Side-chain swaps in a nanobody against a UspA domain protein

The target was a UspA (universal stress protein A) domain-containing protein from Bacteria division TA06. Its site consisted of a mainly helical face bordered by loops, and the binder was a 122-residue nanobody (VHH). All structures and changes in binding described here came from computation, not experiment.

Target sequence: MTILLALSTTRESKHGVEYALSRAAEADAELVSLFVVDRNIAASLFGQLMDAGFVGEKVGRDLEGTILKDYAARGRRRLEAIASAAGERGIRLRTELVEGNFAEETLRTMEEVGADLIILMRAERSQLSRLLFGSAVNQVRELAICPVEIVEES

Starting nanobody: QVQLQESGGGLVQPGGSLTLSCAASGYTDNTVHVGWFRQAPGKENEGVAAISFETNTPTYADSVKGRFTISRDNAKDTVYLRMNSLKPEDTAIYYCASVDFDDDILKVTFYWGQGTQVTVSS

Backbone model:
């Protein structure tokens, strides 16, 4: 059995990670942990900084690259923490970090690894955030060829 | 709320050097960048340099690249701007700003210091 845990900056939580580890332990499953550096989130930060004149137009490419680099570094640290926790529990773990669209990369990884279950998280800070930016979770739920479980963070 | 205090401004001759400091009361979990802006008389506010919090990666405006260096003391919540080879065109009020990004609602918030004057003249 293979469980896919998919994460990003807005789709990660401590409770969701603990849930995924418990599910993998109970099923004696391999856990594949995917962190997606979501271009849409990075693009929004970049756009708002450029609109504010943060560091002039000609340095904009450097700033966008820095934002993506920062998110990738955060993703690696998160995956390392999950790998450490999995190792302490004897859970077989693979980690992947990719840059792209969250739903697309999650579904591609589901097919690549032959996932039997997808675990997603919803980092729920406001109702507005849920209404405006939850469409990626819905897209995965609609298009996945395996069960999808959503762990909500309060 | 983040409170920022700039220091280190002053009068310097062309070709001289200054180091500005920006001390924060405490950054939030959402802080992603701290940077320096400047405003010359009659001109709009412009970004000069920034440093990212996750990887301490600097970004510079073309007009200051190679002359200015931004750095961060993680232990003291302090960001520095070392300015070398100063030119009259660098004369401005320099403002420190920290940037919070709430990636749940995709909203940027700026916190601004009160500014410190840098004057480059013979």

Numbering is sequential along each chain, and residues are the nanobody's unless assigned to the target. Each variant was built on and compared with the incumbent, the best design up to that point.

The first variant carried isoleucine in place of Gly35 (CDR1), asparagine in place of Glu54 (CDR2), and methionine in place of both Val99 and Leu106 (CDR3). It was predicted to bind far more weakly. Asn54 lacked glutamate's salt bridge to target Arg77, Met99 left target Phe54 for Ile67, and Met106 exchanged target Ser44 and Phe133 for Leu128 and Leu132. Ile35 only grazed the target. No swap could be singled out as the cause.

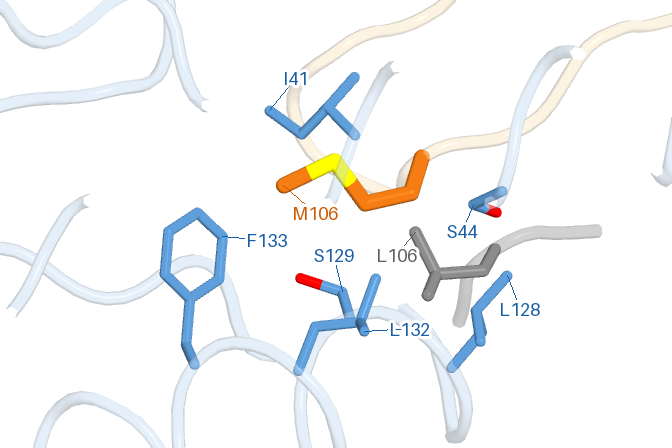
Methionine in place of Leu106 near target Ile41, Leu128 and Leu132, with the old side chain gray, the new one orange and target residues blue. Dashes in these pictures mark polar contacts in a single prediction; the text follows the consensus of the predictions, so the two can differ.

With valine in place of Phe101 in CDR3, predicted affinity fell sharply. The ring had rested against target Ile41 and Leu45, which a short, branched side chain might struggle to reach. The variant could not be docked with confidence, so its contacts were unknown.

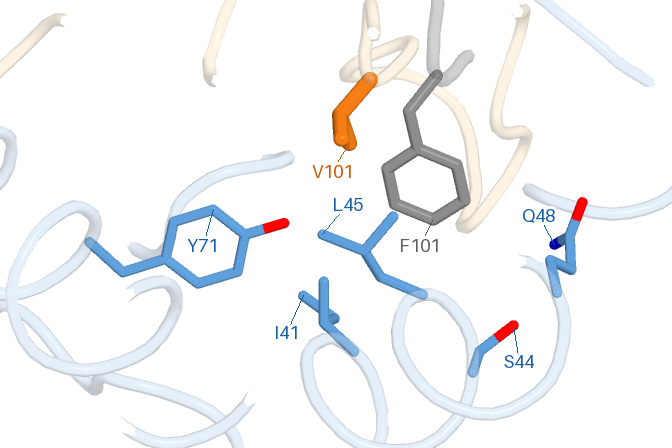
Valine in place of Phe101, with target Ile41, Leu45 and Tyr71.

Leucine in place of Phe101 made the modelled interaction much weaker and again yielded no reliable binding geometry. Leucine is longer than valine and also hydrophobic, which suggested that this patch needed the size or flat shape of the phenyl ring.

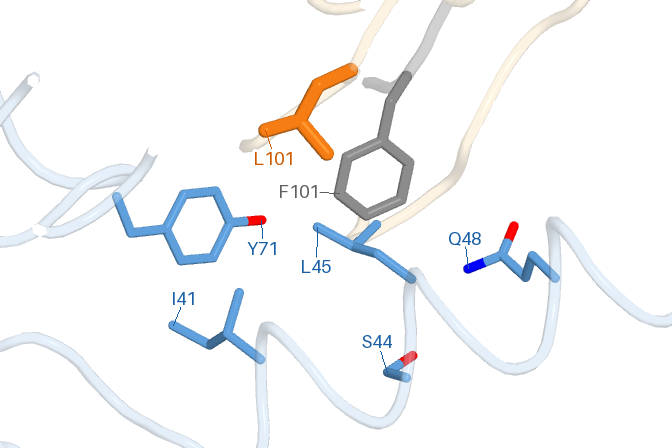
Leucine in place of Phe101, with target Ile41, Leu45 and Tyr71.

For leucine in place of Glu54, predicted affinity fell. Leucine still lay against target Asp70 and Arg74 and touched Arg77, but could not form the salt bridge with it. Beside these arginines, a negative charge probably offered more than hydrophobic contact.

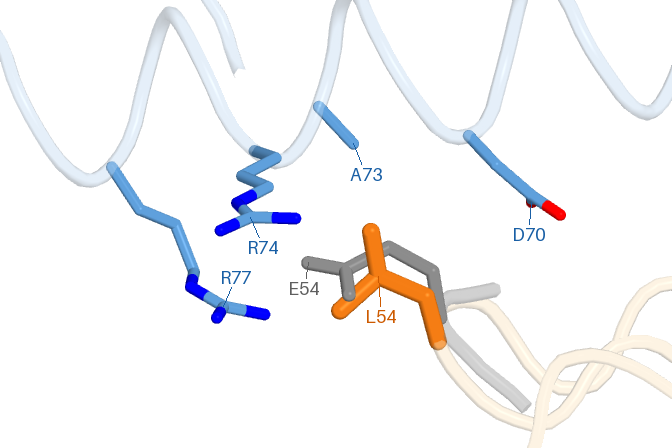
Leucine in place of Glu54, with target Asp70, Arg74 and Arg77.

A variant with phenylalanine in place of His33 in CDR1 was predicted to bind more tightly, and became the incumbent. Histidine had packed only against target Phe54, whereas the new ring also reached target Leu49, Leu63, Thr66 and Ile67. A nonpolar ring appeared to suit this largely hydrophobic hollow, despite the loss of a salt bridge between Asp103 and target Arg74.

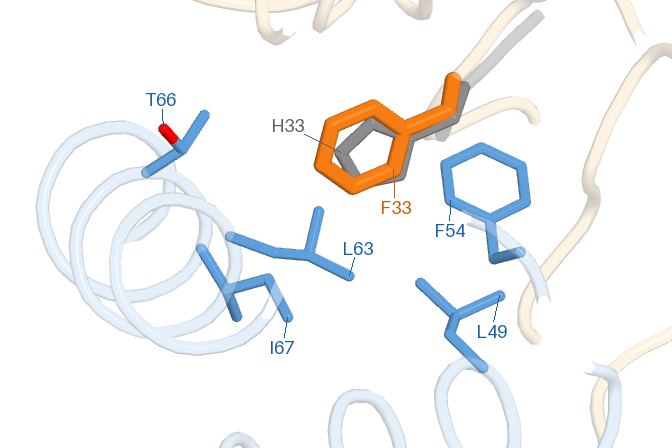
Phenylalanine in place of His33, with target Leu49, Phe54, Leu63, Thr66 and Ile67.

The modelled interaction got weaker with asparagine in place of Ser52 and serine in place of Phe53, both in CDR2. Asn52 leaned on target Thr66 and Asp70 but lacked serine's hydrogen bond to Asp70, and backbone hydrogen bonds from Glu54 and Thr55 to that aspartate disappeared too. Position 53 made little contact either way. Disruption of this polar network was a plausible cause.

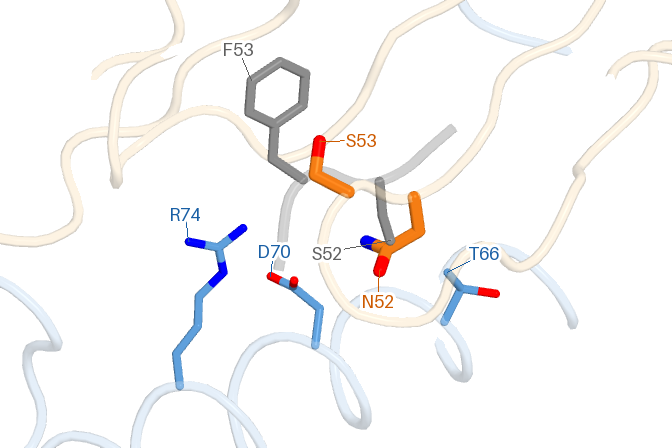
Asparagine in place of Ser52 and serine in place of Phe53, with target Thr66, Asp70 and Arg74.

Glycine in place of Asp103, together with serine in place of Phe110, lowered predicted affinity greatly. Both swaps shrank CDR3 side chains. Gly103 lost the packing against target Thr9 and Thr10, while Ser110 kept target Phe54 but lost Ala52. Either loss could have mattered.

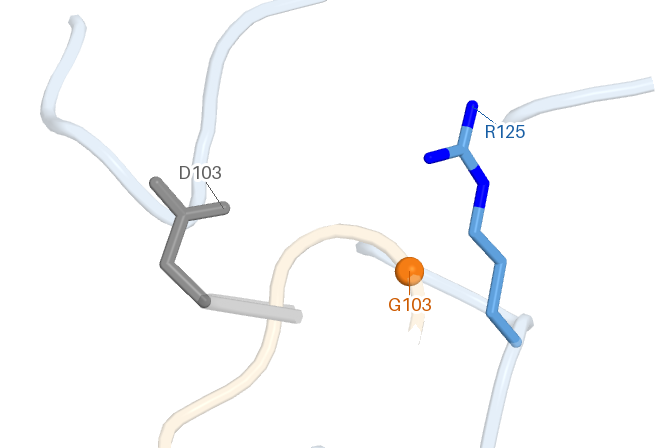
Glycine in place of Asp103, with target Arg125 and the old binder laid onto the new pose.

Tyrosine in place of Asp103 and glutamate in place of Leu106 made the modelled interaction stronger, and both were carried forward. Tyr103 kept target Thr9 and Thr10 and extended to Ile41 and Tyr71. Glu106 preserved leucine's packing and backbone hydrogen bond to target Gln48, and added a hydrogen bond to target Ser44. The gain could have come from the ring, the new bond or both.

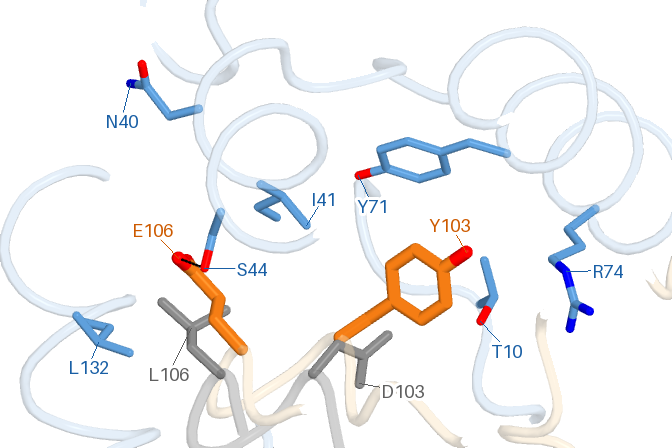
Tyrosine in place of Asp103 and glutamate in place of Leu106, with target Thr10, Ile41, Ser44 and Tyr71.

Next came glutamate in place of Asn30 (CDR1) and aspartate in place of Tyr103, for which predicted affinity fell steeply. Position 30 had no lasting target contact before or after. Asp103 abandoned the tyrosine's site for target Arg125 and Ser126, while Phe101 lost target Ile41 and Asp104 lost its salt bridge to target Arg11. CDR3 seemed to have slipped.

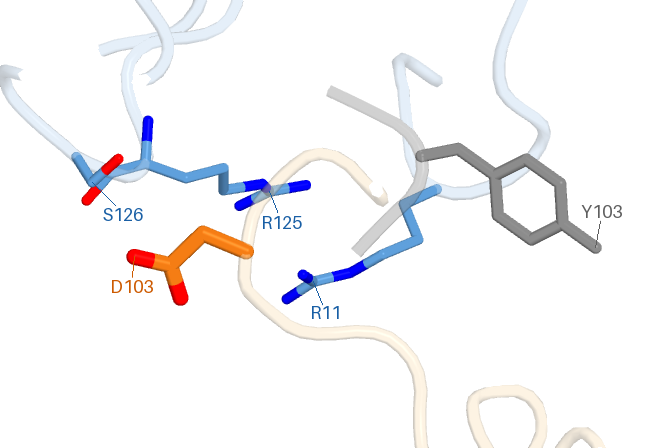
Aspartate in place of Tyr103, with target Arg11, Arg125 and Ser126 and the old binder laid onto the new pose.

Another variant combined tyrosine in place of Ser52, alanine in place of Thr59, phenylalanine in place of Tyr103 and leucine in place of Val108. Much weaker binding was predicted. Tyr52 still hydrogen-bonded to target Asp70, Ala59 moved from target Val59 to Leu63, Phe103 lost only target Thr9, and Leu108 gained target Leu49. These modest changes did not explain the drop, although Asp29 and Thr31 also lost backbone hydrogen bonds to target Arg74.

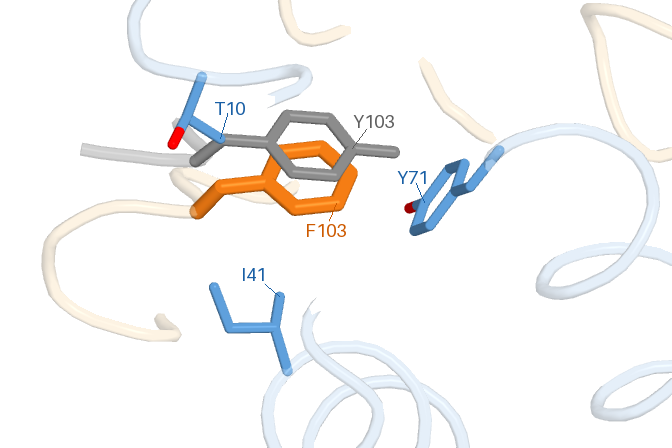
Phenylalanine in place of Tyr103, with target Thr10, Ile41 and Tyr71 and the old binder laid onto the new pose.

Glutamate in place of Asn30 and aspartate in place of Tyr103 were then joined by tryptophan in place of Val32 (CDR1) and glycine in place of Asp104 (CDR3). Predicted affinity rose, and this variant became the incumbent. Where valine had touched only target Leu45, Trp32 also covered target Thr10, Tyr71 and Arg74, taking over part of the tyrosine's site. Asp103 hydrogen-bonded to target Thr10. Gly104 gave up the salt bridge to target Arg11, and Glu30 now formed one. Since the swaps at 30 and 103 had fared poorly as a pair, their value evidently depended on Trp32, Gly104 or both.

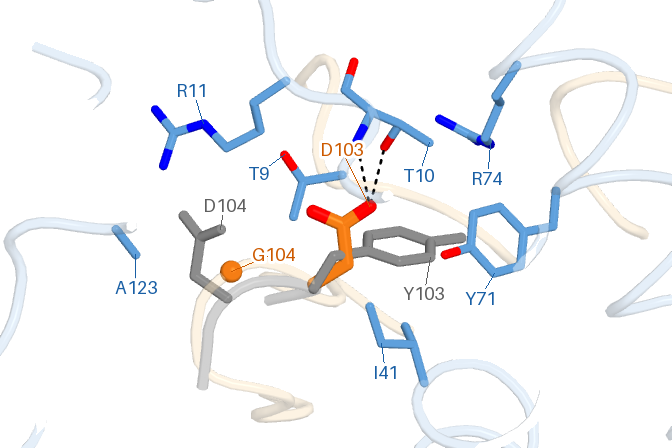
Aspartate in place of Tyr103 and glycine in place of Asp104, with target Thr9, Thr10, Arg11 and Tyr71.

With threonine in place of Glu30, tyrosine in place of Ser52, glutamate in place of Asp103 and asparagine in place of Gly104, the modelled interaction got far weaker. The nanobody shifted on the target. Position 30 lost its salt bridge to target Arg11, position 52 its hydrogen bond to target Asp70, and position 103 its hydrogen bonds to target Thr10. Asn104 made only glancing contact. The effects could not be separated.

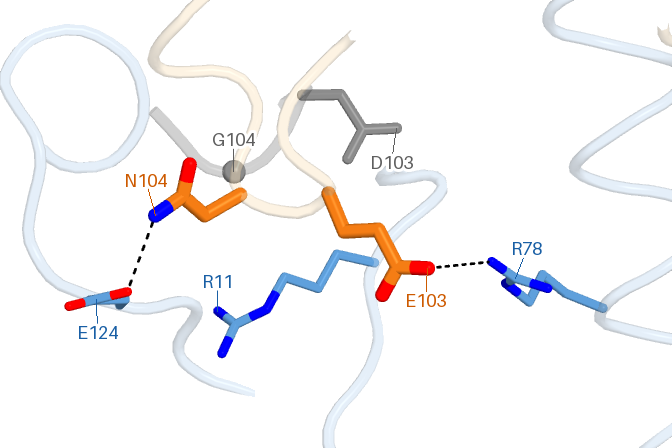
Glutamate in place of Asp103 and asparagine in place of Gly104, with target Arg11, Arg78 and Glu124 and the old binder laid onto the new pose.

Glutamate in place of Asp102 in CDR3 caused a large fall in predicted affinity. Aspartate had formed a salt bridge with target Arg11, but glutamate found no stable partner, and Trp32, Phe33 and Phe101 each lost some hydrophobic packing. With the charge unchanged, the extra methylene probably misplaced the carboxylate.

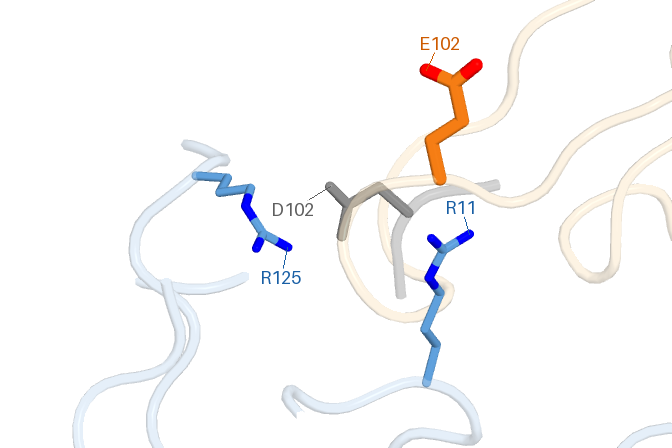
Glutamate in place of Asp102, with target Arg11 and Arg125.

The variant with glutamine in place of Phe33 was predicted to bind much more weakly. Glutamine merely brushed target Leu49, Leu63, Thr66 and Ile67, against which the ring had packed. As with histidine, a more polar side chain seemed to fill this hollow poorly.

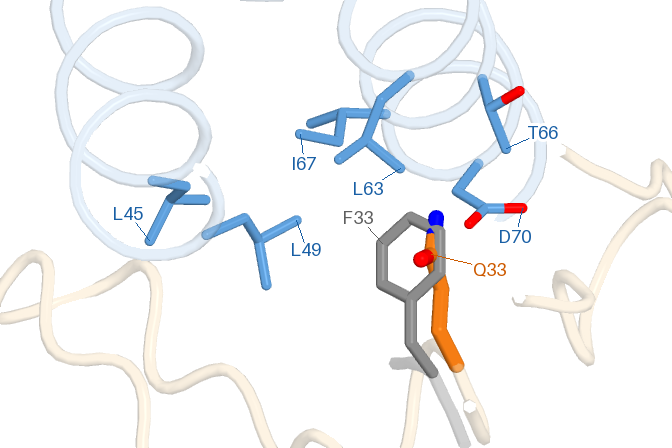
Glutamine in place of Phe33, with target Leu49, Leu63, Thr66 and Ile67.

Arginine in place of both Ser52 and Gly104, aspartate in place of Glu54 and tyrosine in place of Phe101 together reduced predicted affinity sharply. No trustworthy complex emerged, leaving the cause uncertain. The swaps added bulk beside target Asp70, shortened the partner of target Arg77, added a hydroxyl to the ring that had packed on target Ile41 and Leu45, and put a positive charge in an arginine-rich region.

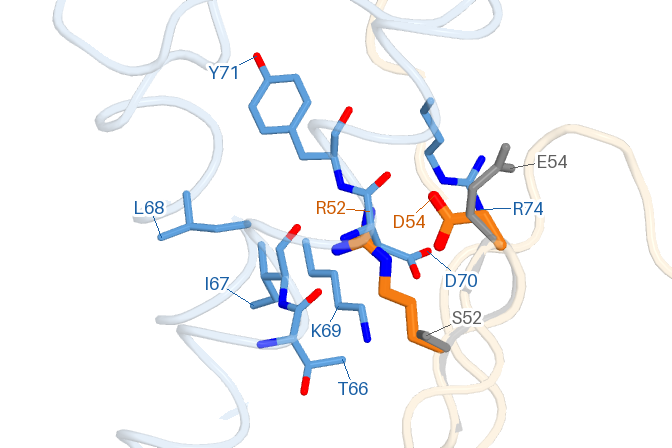
Aspartate in place of Glu54 and arginine in place of Ser52, with target Thr66, Asp70 and Arg74 and the variant laid onto the earlier design's pose.

The best design overall carried Glu30, Trp32, Phe33, Gly104 and Glu106, with position 103 back to its original aspartate. It was predicted to bind far more tightly than the starting nanobody, and its interface was modelled with confidence.

Final nanobody: QVQLQESGGGLVQPGGSLTLSCAASGYTDETWFVGWFRQAPGKENEGVAAISFETNTPTYADSVKGRFTISRDNAKDTVYLRMNSLKPEDTAIYYCASVDFDDGIEKVTFYWGQGTQVTVSS

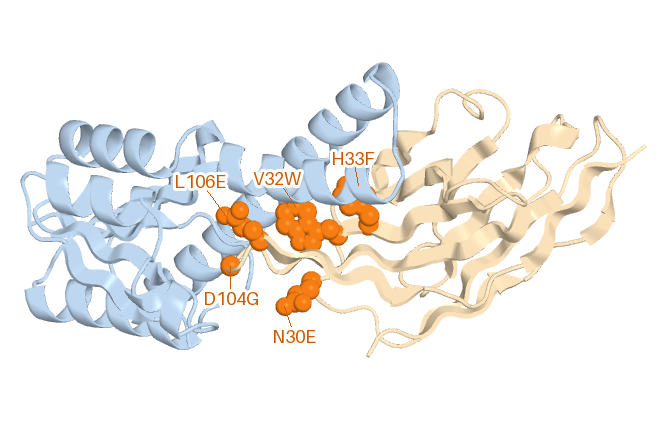
The final complex, with the target pale blue, the binder pale orange and side chains that differ from the start as orange spheres.

The predictions favored aromatic side chains on the target's hydrophobic face: Phe33 against target Leu49, Leu63 and Ile67, and Phe101 against target Ile41 and Leu45. Trp32 covered target Leu45 and Tyr71, although it was never tested alone. Around this core they favored well-placed acids, notably Asp102 for target Arg11 and Glu54 for target Arg77, with Ser52 and Thr55 hydrogen-bonding to target Asp70. Glu30, Asp103, Gly104 and Glu106 were supported only in combination, and the preferred residue at 103 depended on its surroundings. The predictions argued against smaller aliphatic residues at 101, polar residues at 33, lengthening Asp102 and removing the charge at 54. Larger residues at 52 also fared poorly, though always alongside other swaps.